# A minibinder against a DUF4406 domain-containing protein

The target was a DUF4406 domain-containing protein from Alicyclobacillus.

Target sequence: MRIYLSGPMSGLPNFNREQFHAVANELCSRGFDVFNPAEQRVPGDDWALYMRQDICWLTVSDMVVLLPGWETSRGAMIETFLASVLNIPIYIWSWTDGQIFPAEIDIQSVLKSLGTSMGSFRVPEMLLEGEQP

Starting binder: QEEEEKADEELLALAVDLLLQFFKRPDEFVPYAARRLDEFLKRNGGHFGPILEAILDAAKEVKNDEELLAFVIFLARVIFRYIRRRRRRRRRRR

Backbone model:
Amino acid sequence: MRIYLSGPMSGLPNFNREQFHAVANELCSRGFDVFNPAEQRVPGDDWALYMRQDICWLTVSDMVVLLPGWETSRGAMIETFLASVLNIPIYIWSWTDGQIFPAEIDIQSVLKSLGTSMGSFRVPEMLLEGEQP
Amino acid sequence: QEEEEKADEELLALAVDLLLQFFKRPDEFVPYAARRLDEFLKRNGGHFGPILEAILDAAKEVKNDEELLAFVIFLARVIFRYIRRRRRRRRRRR
């Protein structure tokens, strides 16, 4: 079972690596295979290249675990949007309980936080039938 | 087949680029996506033809923010689910 770990990095001390590593180590000790974005490096420290690499790993993950503070992170919001669209289960890490809990993500709220307008959504049914979960 | 894997990796890179472009410049997204998908279709043609042509046709119908979101969700589901299924199968060889 592979976990994609998602959370805030930019603007935090040491890019929040301590939190990422602590949670990744704990989940690994429980038998999960964890992709930890805080261990990644890309040429020039380009945010878009980080996101491209991270999203590639997200596409092969079985679940996403959100760290506290994810709501303030543009990257975590984009990853949450993609996971929701792909029906990848999303969980939230709780430091109080030392556990992950299922999250219900409202895609409209995620898009609002990313600065995009939202309205009624309708996709022609014939297009949905070609891509079943 | 090595050619199929290369095309799949190019499609994944394109899909990520489109997703990031949507969140960066949603007002320019549709013409950008149409251009990039058309270029990809010309290079990788018949394998992706019917699906990408359906996506390009859907792009022409986007007239407002609600239809833009519907298009982005559809695009993400078509492309990323396809790639996710193929990459999960290939995980066993690593």

Every structure and outcome here came from computer prediction, not from experiment.

## Around the target's Phe81 and Val85

Trial 1 made four swaps in the binder, A54M, E66S, I73F and R77I, and was predicted to be very harmful. The model could no longer place the binder reliably. Binder Ile73 had rested against target Phe81 and Val85, while binder Arg77 had hydrogen-bonded to the Val85 backbone. An isoleucine side chain cannot make that bond, though no swap could be blamed individually.

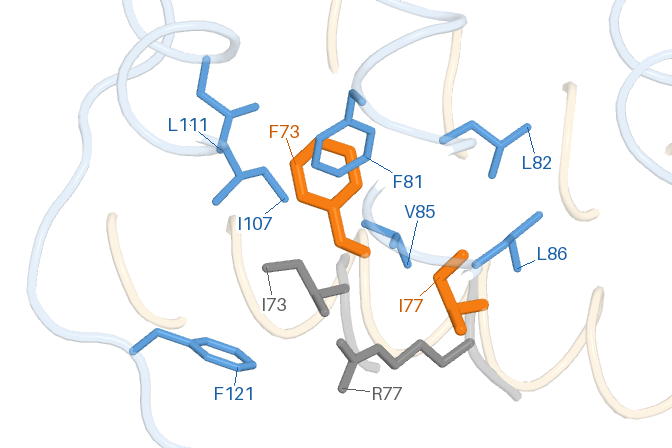
R77I and I73F overlaid on the earlier pose near target Phe81, Val85 and Leu86, with old side chains gray, new ones orange and target residues blue. The close-ups each come from a single predicted structure, whose polar contacts are dashed; the text goes by what most predictions agree on, which may be fewer bonds.

Trial 2, V72A with R85Q, was computed to be strongly unfavorable and also left the pose uncertain. Binder Val72 had only grazed target Phe81, and binder Arg85 had no stable contact, so the interface offered little explanation.

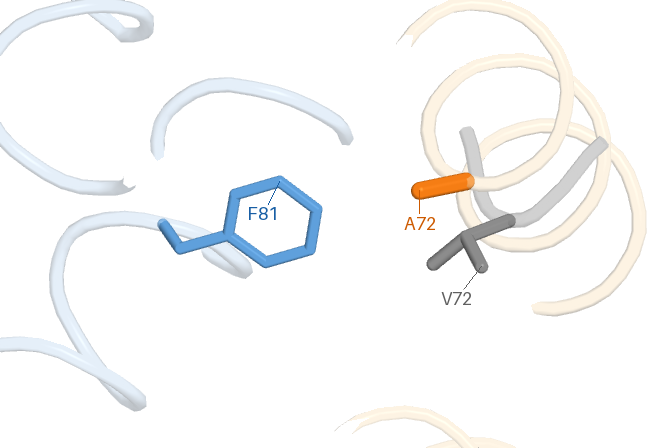
V72A overlaid on the earlier pose beside target Phe81.

In trial 3, L20F, R77H, R81K and R85E made a variant far less likely to bind, by the model. No dependable pose emerged. Binder Leu20 had lain against target Met51, where a rigid ring may have fitted poorly, and histidine may have been too short to replace Arg77's backbone bond.

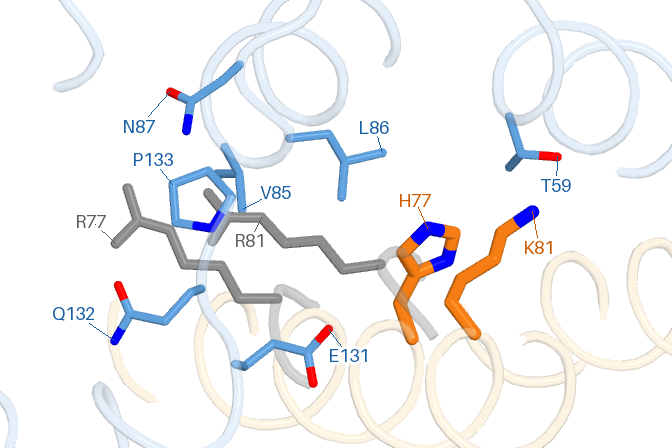
R77H and R81K overlaid on the earlier pose near target Val85, Leu86 and Asn87.

Trial 4 combined L12W, L19V and R77M, which together were predicted to be severely harmful, with no settled placement. Binder Leu12 had touched target Cys56, and binder Leu19 had nestled among target Ile78, Phe81 and Leu82. Crowding from tryptophan, a gap left by valine or the loss of arginine's polar tip could each have contributed.

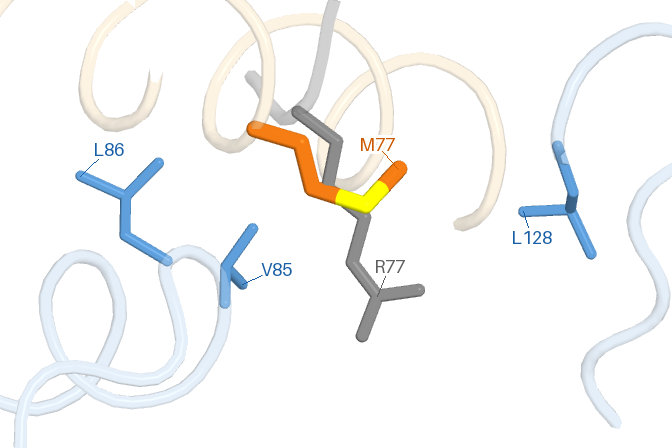
R77M overlaid on the earlier pose near target Val85 and Leu86.

Trial 5, D65E and F80Y, was computed to be highly unfavorable, again without a trustworthy pose. Binder Asp65 had merely brushed target Ser117, but binder Phe80 had sat among target Ile55, Thr59, Leu82 and Leu86. That largely nonpolar pocket may have had little room for tyrosine's hydroxyl. The starting binder remained the best design so far.

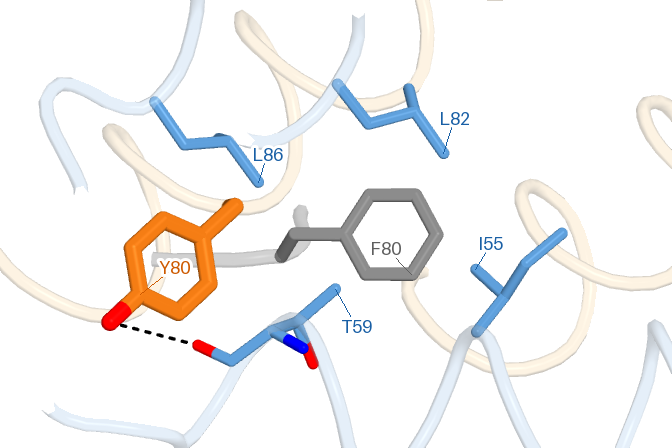
F80Y among target Ile55, Thr59, Leu82 and Leu86.

## The target's Arg52, Met118 and Leu86

Trial 6 introduced A13Q and V16I in helix 1, and the variant was far more likely to bind, by the model. Binder Ala13 had made no lasting contact, whereas glutamine hydrogen-bonded to target Arg52. Binder Ile16 kept valine's contacts with target Arg52 and Ile55, and binder Leu20 now reached target Ile78. A new polar partner beside a slightly larger hydrophobic group plausibly tightened the fit, though their shares were not separable. Both swaps were carried forward.

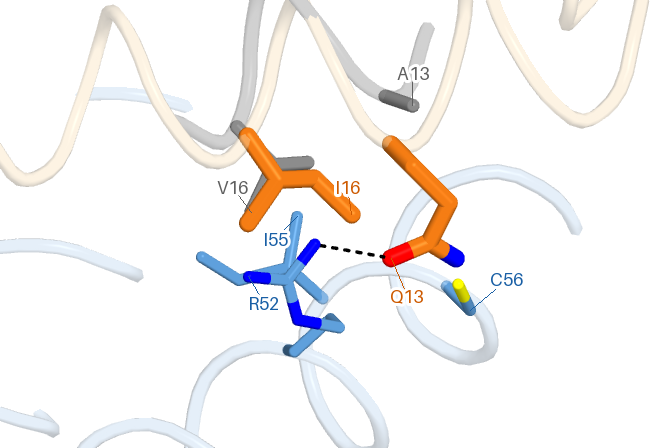
V16I and A13Q beside target Arg52, Ile55 and Cys56.

Trial 7, with D38R, K63R and D65G, was predicted to be helpful. Binder positions 38 and 63 stayed out of steady contact. Binder Asp65, which by then leaned on target Met118 and Phe121, became a glycine that scarcely met Met118. Meanwhile, binder Pro26, Leu68 and Leu69 gained contacts with target Thr116, Met118 and Phe81, respectively. Removing a charge from this greasy surface may have let the neighbors settle closer. The variant became the best design so far.

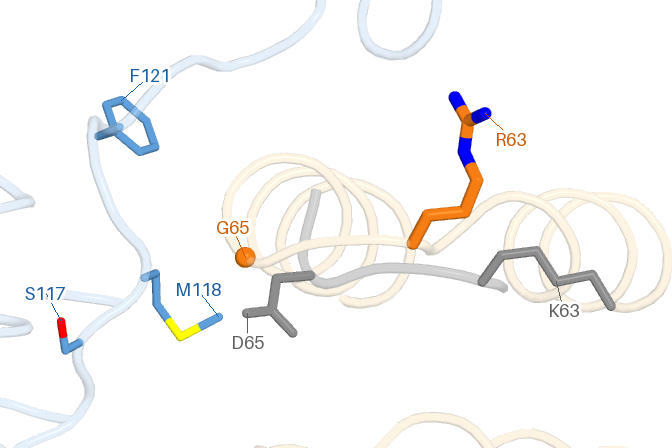
D65G and K63R with target Ser117, Met118 and Phe121.

Trial 8 tried V30L, N64D and F80M, a set computed to be strongly unfavorable. Binder positions 30 and 64 had no regular target partner before or after. Methionine at 80 kept only target Leu86 from phenylalanine's pocket. Binder Leu19 and Leu20 also lost target Ile78, and binder Arg84 lost its bond to the target's Ser61 backbone. Taken with the tyrosine variant, this suggested that the pocket preferred a plain aromatic ring.

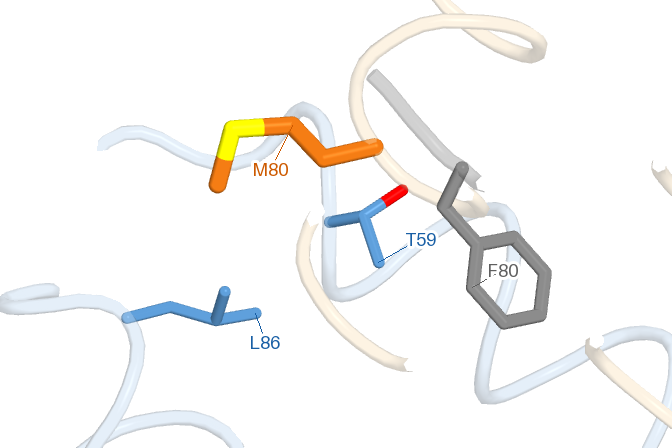
F80M near target Thr59 and Leu86, with the old binder overlaid on the new pose.

## Helix 1 and the patch around the target's Ile78

For trial 9, F23R and E66A, the predicted effect was very harmful, and the binder had no convincing position. Binder Phe23 had covered target Ile78, Phe81, Leu111 and Leu114 while making a backbone hydrogen bond to target Arg74. Since binder Glu66 had lacked a steady contact, putting a charge into that hydrophobic patch was the likelier cause.

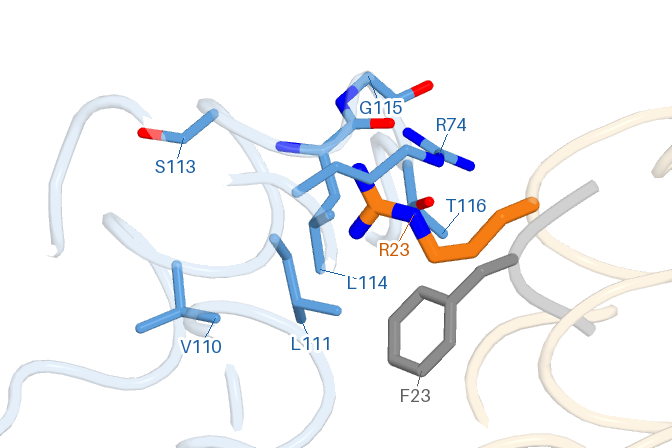
F23R overlaid on the earlier pose near target Arg74, Leu111 and Leu114.

With L19F and L20P, trial 10 was much less likely to bind, by the model, which found no reliable arrangement. Between them, the binder's leucines had covered target Met51, Ile78, Phe81 and Leu82. Proline lacks the backbone NH that a helix needs and may have distorted helix 1, while phenylalanine may have overfilled its site.

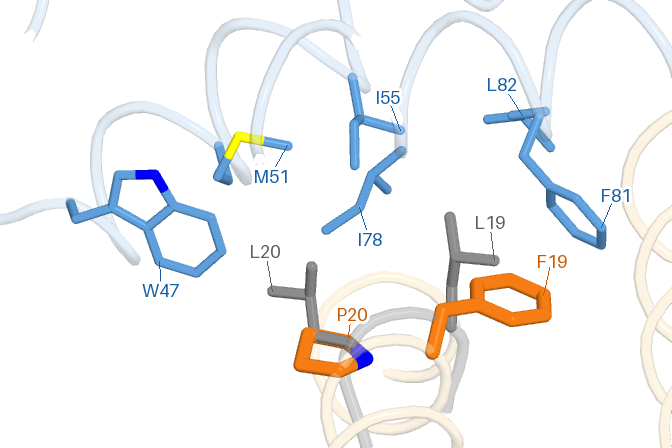
L19F and L20P overlaid on the earlier pose near target Met51, Ile78, Phe81 and Leu82.

Trial 11 paired I16H with F22D and was computed to be deeply unfavorable, leaving the pose unresolved. Binder Ile16 had pressed against target Arg52 and Ile55, and binder Phe22 against target Thr116 and Met118. Both swaps replaced nonpolar side chains with polar ones, which are costly to bury without partners.

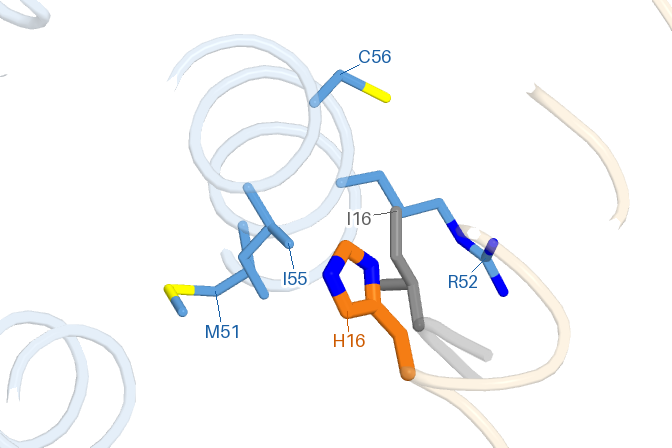
I16H overlaid on the earlier pose near target Arg52 and Ile55.

In trial 12, L20Y, A76Q, V78I and R85M were predicted to do great harm, and no credible pose remained. Only binder Leu20 had been firmly engaged, against target Met51 and Ile78, while binder Ala76 had skimmed target Leu82, Val85 and Leu86. Like phenylalanine and proline earlier, tyrosine may have matched leucine's shape poorly.

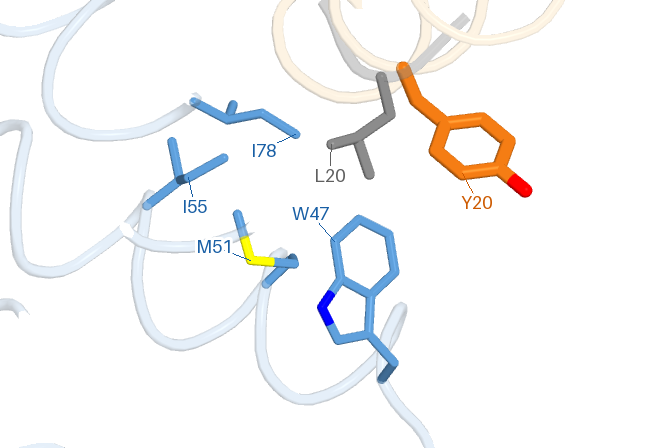
L20Y overlaid on the earlier pose near target Trp47, Met51 and Ile78.

Trial 13 brought Q13E, E28G, F74D and A76L, which were predicted to be harmless but no improvement. Binder Glu13 turned the hydrogen bond with target Arg52 into a salt bridge, and binder Leu76 reached target Phe81. Binder positions 28 and 74 remained unengaged. The new contacts may have added little, or been offset by the other swaps. None was kept.

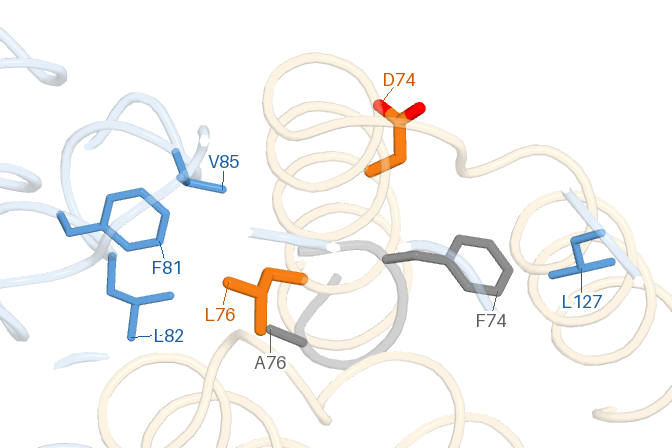
A76L and F74D with target Phe81, Leu82 and Val85.

Trial 14, comprising L19H, F23K, R77K and R81Y, was computed to be severely unfavorable, with the binder's placement uncertain. Binder Leu19 and Phe23 had shared target Ile78 and Phe81, a surface probably ill suited to histidine and lysine. Lysine at binder position 77 kept the charge but perhaps not the geometry for bonding to target Val85.

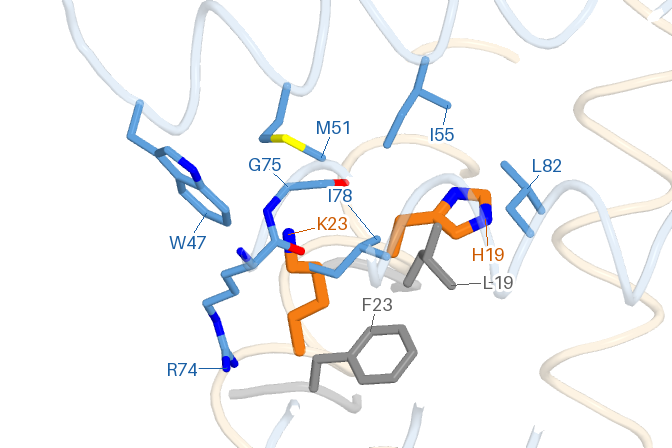
L19H and F23K overlaid on the earlier pose near target Arg74, Ile78 and Leu82.

## The rim near the target's Thr116

Trial 15 made D27Q, L41K, L69N and R81S, and the result was more likely to bind, by the model. Binder Gln27 reached target Met118, which aspartate had not. Binder Asn69 gave up leucine's contacts with target Phe81 and Met118, kept Leu111 and hydrogen-bonded to Thr116. Binder position 41 stayed clear of the target, and 81 still only grazed target Leu86.

Elsewhere, binder Gln13 engaged target Arg52 more fully and binder Ile73 met target Phe81, while binder Leu19, Leu20 and Phe22 lost target Leu82, Ile78 and Met118, respectively. The added polar bonds may have outweighed the lost packing. All four swaps entered the best design so far.

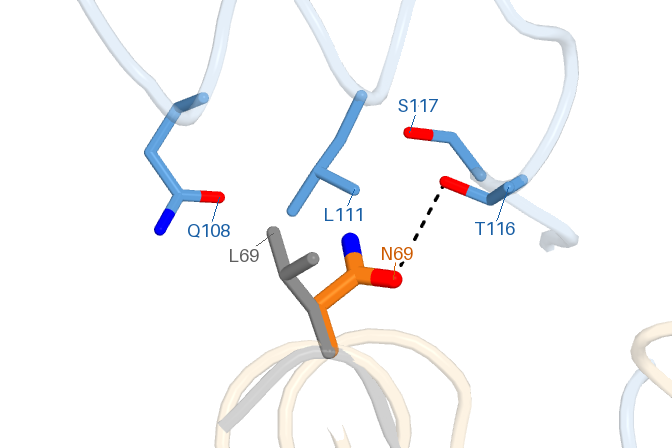
L69N near target Leu111 and Thr116, with the old binder overlaid on the new pose.

Trial 16, Q21E and H47I, was computed to be neutral. Neither binder position held a steady contact before or after, and although binder Phe22 picked up target Leu111, the swaps were not retained.

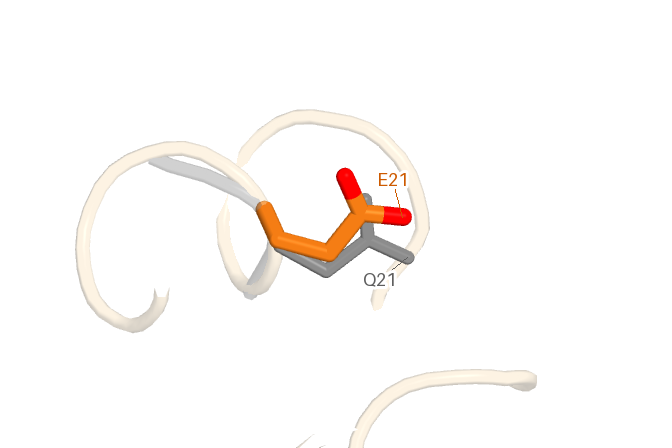
Q21E, with no target residue near enough to draw.

## The interface as a whole

The best design overall came from trial 15 and carried A13Q, V16I, D27Q, D38R, L41K, K63R, D65G, L69N and R81S. It had a confidently modelled interface and was predicted to be far more likely to bind than the start.

Final binder: QEEEEKADEELLQLAIDLLLQFFKRPQEFVPYAARRLREFKKRNGGHFGPILEAILDAAKEVRNGEELNAFVIFLARVIFSYIRRRRRRRRRRR

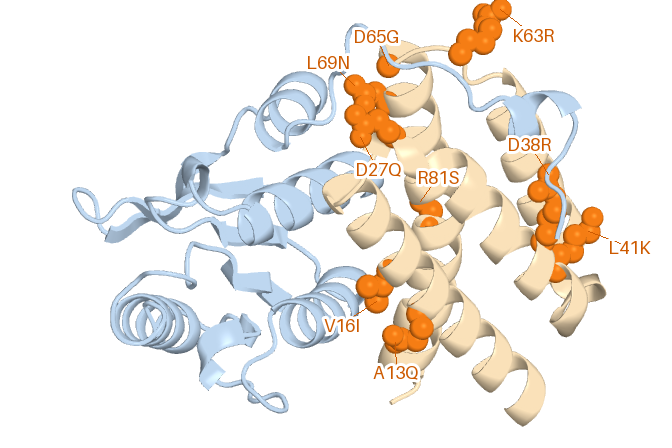
The final complex, with the target pale blue, the binder pale orange and side chains changed from the start as orange spheres.

Because swaps always came in groups, lessons about single positions remained inferences. The predictions favored a hydrophobic center on the binder: Ile16 against target Ile55, Leu19 and Phe23 over target Ile78 and Phe81, Leu20 on target Met51, Ile73 against target Phe81, and Phe80 between target Ile55 and Leu82.

Around that center, they favored polar partners: binder Gln13, or possibly glutamate, for target Arg52, Asn69 for target Thr116, and Arg77 for the target's Val85 backbone. Near target Met118, they leaned toward uncharged residues at binder positions 27 and 65. Binder Arg84, Arg87, Arg88 and Arg91 engaged the target's backbone or Asp62, but were never varied.

The predictions disfavored designs with charged or polar side chains at binder positions 16, 19, 22 or 23, rings or a shorter side chain in place of Leu19, aromatics or proline at 20, and any of the replacements tried for Arg77 or Phe80.